The site on this target, a D-aminoacyl-tRNA deacylase from Streptophytina, posed a problem of mixed chemistry. Its largely helical surface placed acidic and basic side chains close together, among small polar groups and a few hydrophobic ones, so a binder had to cover it while accommodating charges of both signs. The starting design was a 65-residue minibinder with three helices. All structures and effects on binding were computed, and none was measured.

Target sequence: MNSVACPSCCSIIRTKHRSVSRRRAQVRAMRAIVQRVSSASVEVEGRIVSEIGPGLLVLVGVHESDTDSDADYICRKVLNMRLFPNETTGRAWDQSVVQKNYGVLLVSQFTLYGILKGNKPDFHVAMPPQKAKPFYASFVDRFRTSYNPDAIKDGVFGAMMKVNLVNDGPVTMQLDSSQPSKNAKDGMEEP

Starting binder sequence: DEENELTEEEDEEFTRAWMKLRQMLVEKYGYEEGRKRFAVVFEEDNEREQFNLVKRMIKELEAQQ

In the starting model, binder helix 1 lay across target D68, D72, Y73 and R76 and reached R142. Helix 2 covered the target segment from T145 to P149, along with L79, N80 and V98, while helix 3 met target R76, K77 and N80. Each variant carried two binder mutations and was compared with the current lead, initially the starting design.

The R22K and R35V variant was expected to bind about as well as the current lead. In helix 1, R22 had formed a salt bridge with target D72 while lying near the like-charged R142. Lysine gave up both and hydrogen-bonded to target T145, S146 and the R142 backbone, plausibly an even trade. In helix 2, V35 retained packing on target T145 and Y147 but lost N148 and P149. Neither mutation was kept.

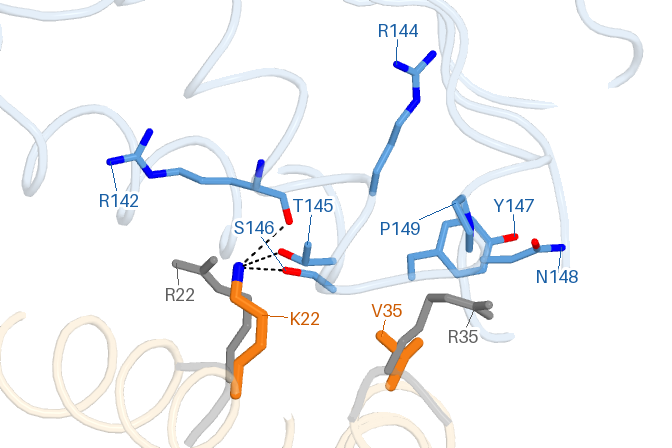
R22K and R35V near target R142 and T145 to P149, with old side chains in gray, new ones in orange and target residues in blue. Here and below, any dashes link polar atoms that lie close in one sampled model; the text follows the consensus of the predictions, so the two can differ.

T15W with R35I was strongly disfavored by the calculation. Binder T15 had sat against target D72 and Y73 and hydrogen-bonded to R76. The variant could not be placed reliably, so its contacts were unknown. A bulky indole may not have fitted the threonine's space, although the loss of R35 could also have contributed.

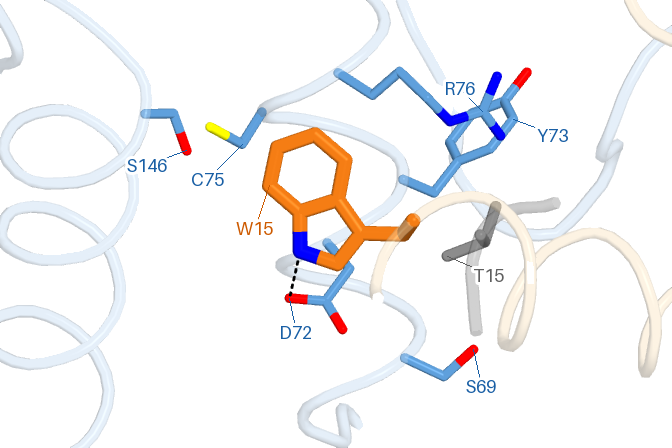
T15W with target S69, D72, Y73 and R76.

Combining F14D and R35Y was computed to be highly unfavorable, and no dependable binding mode emerged. The binder's F14 ring had rested on target R76. Aspartate offered a complementary charge but little surface to cover an arginine, while tyrosine put a rigid ring in place of the flexible R35. Either could have been responsible.

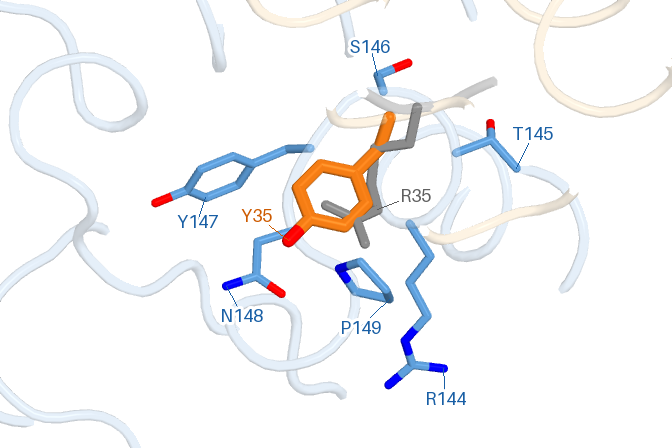
R35Y beside target R144 to P149.

E12L and E44D left predicted binding essentially unchanged. Binder E12 had grazed target Q179, and leucine only brushed P180 and S181. Shortening loop residue E44 removed a marginal contact with target R82. Both positions appeared peripheral, and the current lead was retained.

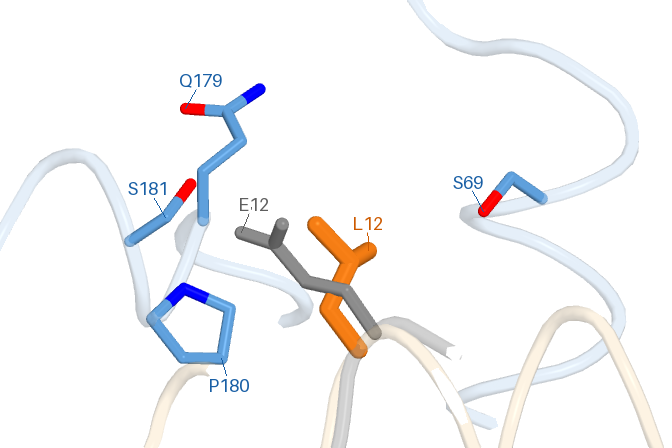
E12L near target Q179, P180 and S181.

The variant carrying E5I and F42Y was expected to be a much stronger binder. Loop position 5 had no persistent target contact with either side chain. In helix 2, Y42 preserved the phenylalanine's packing on target L79, N80 and V98, and added a hydrogen bond to the S146 backbone and one from its own backbone to Q99. Binder R22 also switched its hydrogen bond from target T145 to S146. A hydroxyl that found a partner without sacrificing ring packing was the likeliest explanation, though F42Y was not tested alone. This variant became the current lead.

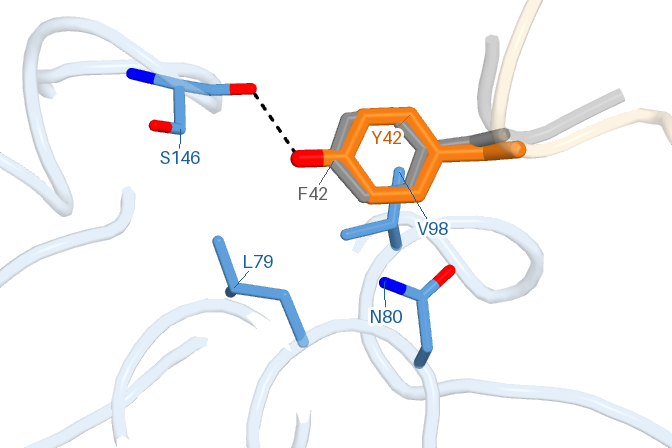
F42Y among target L79, N80, V98 and S146.

For W18Q with Q50L, the computed effect was strongly unfavorable. In the current lead, W18 in helix 1 packed against target R76 and N80, and Q50 in helix 3 hydrogen-bonded to N80. The variant had no credible modelled position. Removing both a broad aromatic surface and a hydrogen-bonding amide probably left this patch poorly matched.

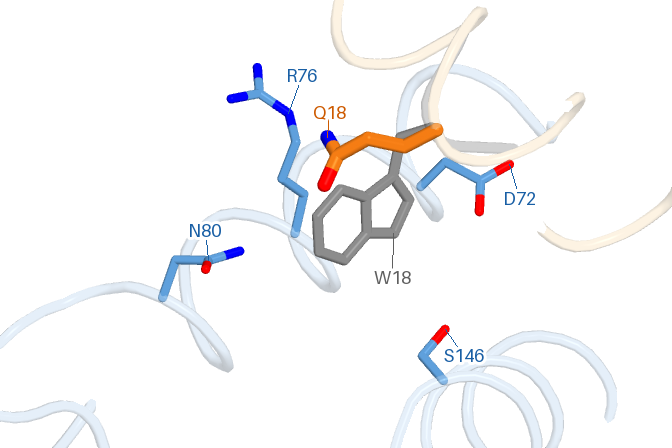
W18Q near target D72, R76 and N80, with the variant laid onto the earlier design's pose.

The calculation was indifferent to E8A with Y31R. Binder position 8 shifted its packing from target P180 to S181. In helix 2, Y31 had packed on target T145 and P149 and hydrogen-bonded to the R144 backbone, whereas arginine formed a salt bridge with D141. Gains and losses may have cancelled, and neither mutation was adopted here.

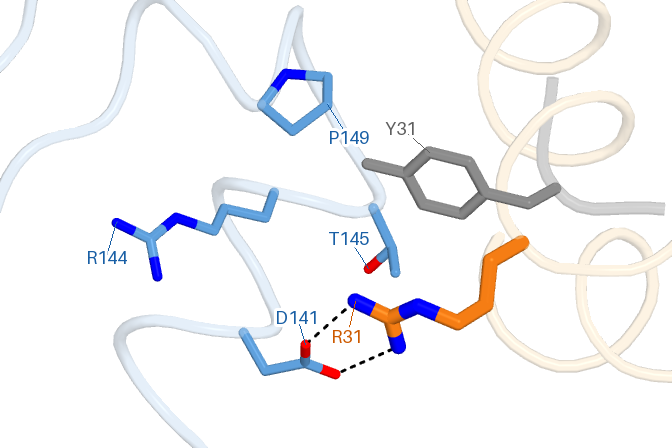
Y31R with target D141, R144, T145 and P149.

R35K together with Y42L was expected to give a far weaker binder, and the complex could not be modelled with confidence. Lysine kept the charge of R35, which had lain on target T145, Y147 and P149. Leucine lacked both the ring that had covered target L79, N80 and V98 and the hydroxyl able to reach S146. It was thus the more obvious suspect, although the effects were not separated.

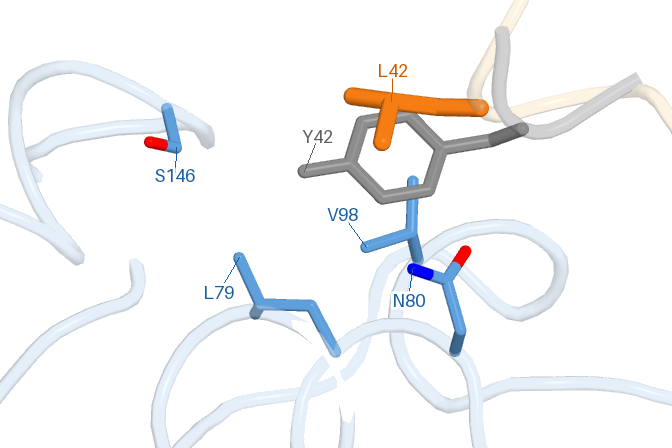
Y42L among target L79, N80, V98 and S146.

F14Y and E47I were heavily disfavored by the calculation. Y14 still rested on target R76, but isoleucine in helix 3 scarcely reached that residue and lost the salt bridges that E47 had made with R76 and K77. Binder R22 also lost its pairing with target D72, though binder D45 gained one with R82. The result suggested that the adjacent basic residues needed an acidic partner.

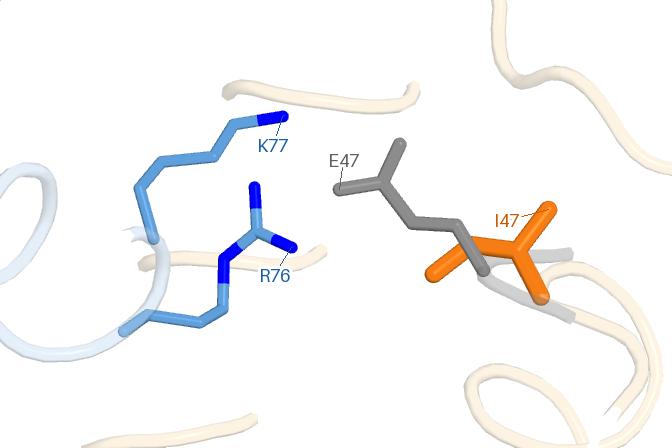
E47I opposite target R76 and K77.

E2W with F38M was computed to be unfavorable. Loop position 2 stayed clear of the target. In helix 2, F38 had packed on target S146, a contact that methionine did not maintain, and binder R22 lost its bonds to target D72 and S146. The rigid ring may have helped to seat this region.

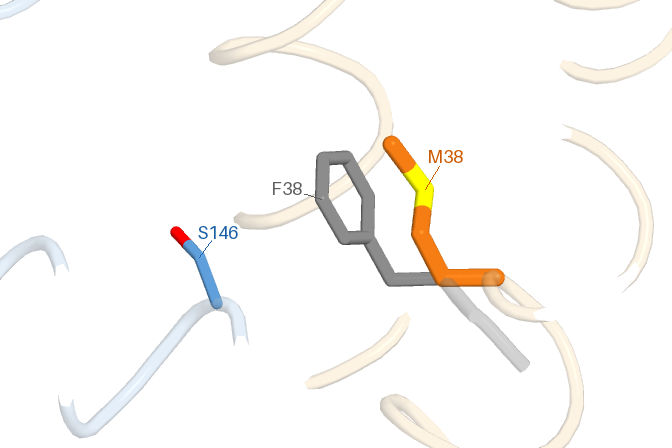
F38M near target S146.

Pairing R16E with Y31R was favored by the calculation. In helix 1, R16 had made no lasting target contact, whereas glutamate hydrogen-bonded to target S69. R31 again exchanged the tyrosine's contacts for a salt bridge with target D141, and binder M19 and V26 gained packing on target D68 and T145, respectively. Since Y31R had been neutral alongside E8A, either R16E supplied the advantage or E8A had masked a benefit. Both mutations joined E5I and F42Y in the current lead.

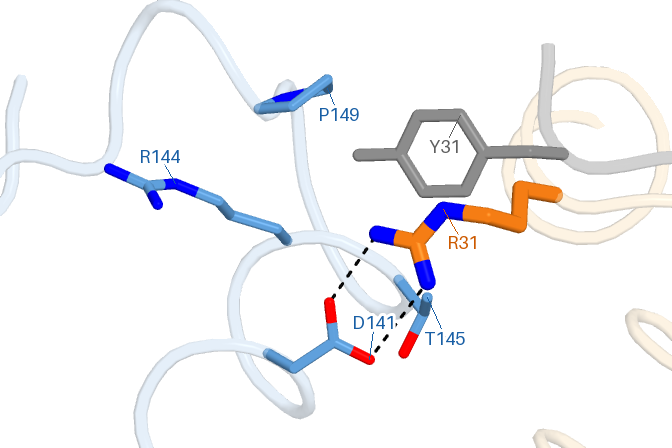
Y31R and the target residues D141, R144, T145 and P149.

A much weaker binder was expected from R35Y with E47K, and the modelled binder adopted a different position. Y35 left the target's T145 to P149 segment and only skimmed N101. K47 abandoned target R76 and K77, lying against R82 and forming a salt bridge with D94 instead. Repulsion from the basic pair could have driven the move, although R35Y had also been part of an earlier disfavored variant.

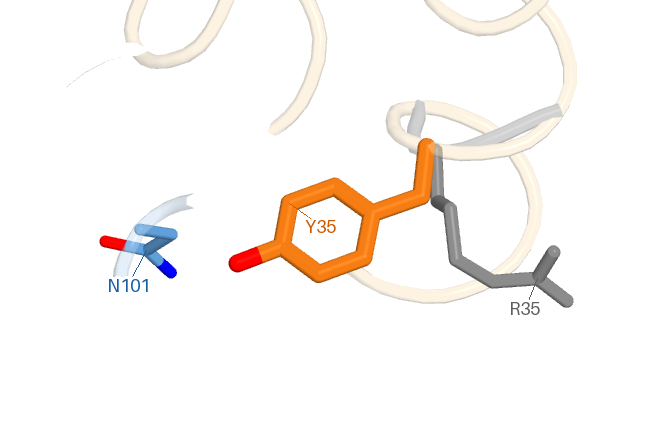
R35Y near target N101, with the old binder laid onto the new pose.

R31N and Q50H were computed to be very unfavorable. The shorter, neutral N31 lost the salt bridge with target D141, and H50 made only glancing contact with target N80 where glutamine had hydrogen-bonded. Binder E16, M19 and V26 also lost contacts with target S69, D68 and T145, suggesting that the disturbance spread to helix 1.

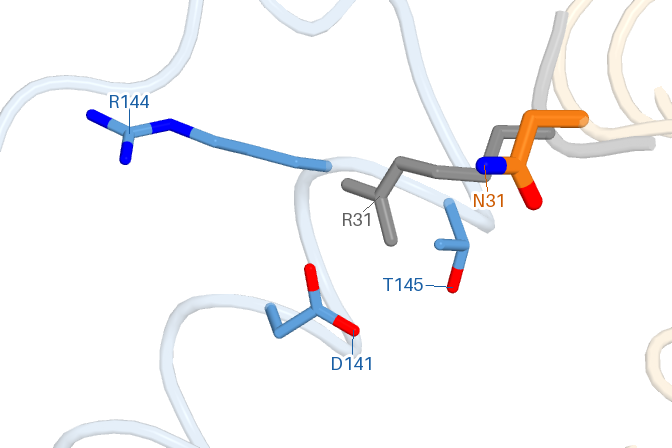
R31N with target D141, R144 and T145.

The calculation strongly disfavored R31K with F38H. Lysine retained the positive charge but did not hold target D141, perhaps because it lacked arginine's reach and forked hydrogen-bonding group. The smaller, more polar H38 lost contact with target S146, and the salt bridge from binder R22 to target D72 disappeared. Neither mutation could be singled out.

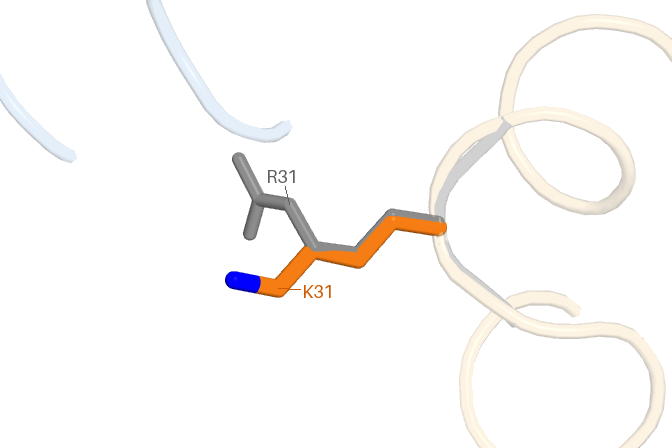
R31K, with the old binder laid onto the new pose and no target residue close enough to be drawn.

With R22L and F38S, the variant was expected to be a far weaker binder. L22 still packed on target T145 and S146 but could form neither the salt bridge with D72 nor the hydrogen bond to T145. S38 no longer reached target S146. Unlike the lysine tried earlier, leucine offered no polar bonds in compensation, and the missing ring probably added to the cost.

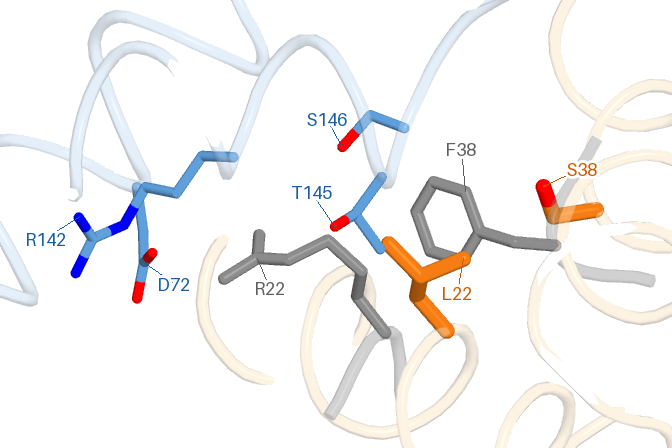
R22L and F38S near target D72, R142, T145 and S146.

E2S with E12D was computed to be roughly neutral. Binder position 2 remained away from the target, while D12 turned a faint contact with target Q179 into packing and a hydrogen bond. This added contact at the rim brought no clear predicted gain, and the current lead was kept.

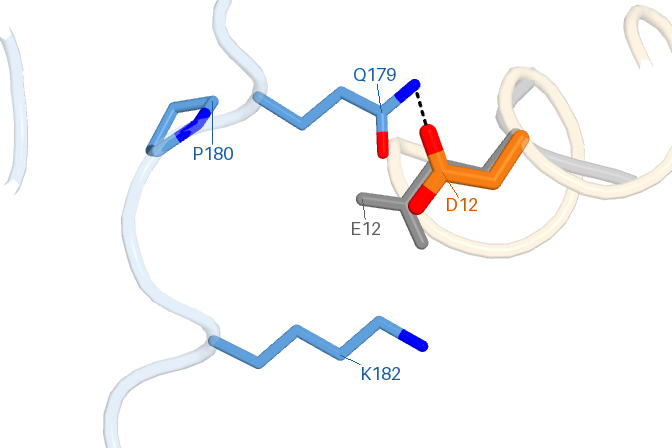
E12D near target Q179, P180 and K182.

The best design overall carried E5I, R16E, Y31R and F42Y. It had a confidently modelled interface and was expected to be a much stronger binder than the starting design.

Final binder sequence: DEENILTEEEDEEFTEAWMKLRQMLVEKYGREEGRKRFAVVYEEDNEREQFNLVKRMIKELEAQQ

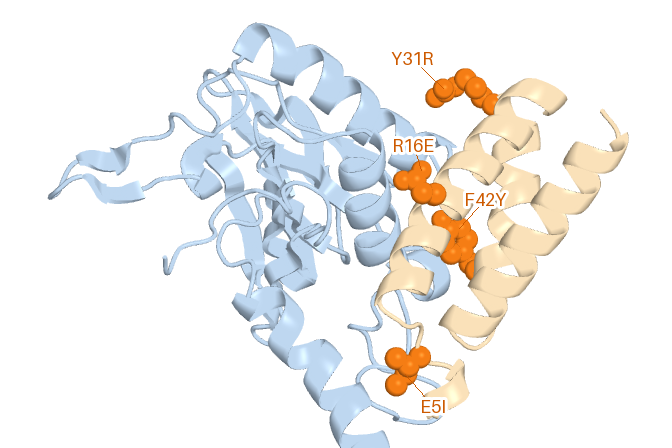
The whole final complex, with the target in pale blue, the binder in pale orange and side chains that differ from the start as orange spheres.

Within the limits of paired mutations, the predictions favored a binder that combined aromatic packing with well-placed polar groups. Tyrosine suited binder position 42, covering target L79, N80 and V98 while bonding to the S146 backbone, and phenylalanine suited position 38, against S146. Target R76 was best surrounded by aromatic residues at binder positions 14 and 18, a small hydroxyl-bearing residue at 15, and the acidic D11 and E47, which also paired with target K77. The calculation further favored glutamine at 50 for target N80, and glutamate at 16 together with arginine at 31 for target S69 and D141. Position 22 appeared to need a long, basic hydrogen-bond donor. Arginine was the safest choice at 35, although valine was tolerated alongside K22.

The changes to avoid, on these predictions, were removing the aromatic rings, adding bulk at 15 or a ring at 35, replacing R31 with lysine or asparagine, and placing a hydrophobic or basic residue at 47. Changes at the peripheral binder positions 2, 8, 12 and 44 offered no evident benefit.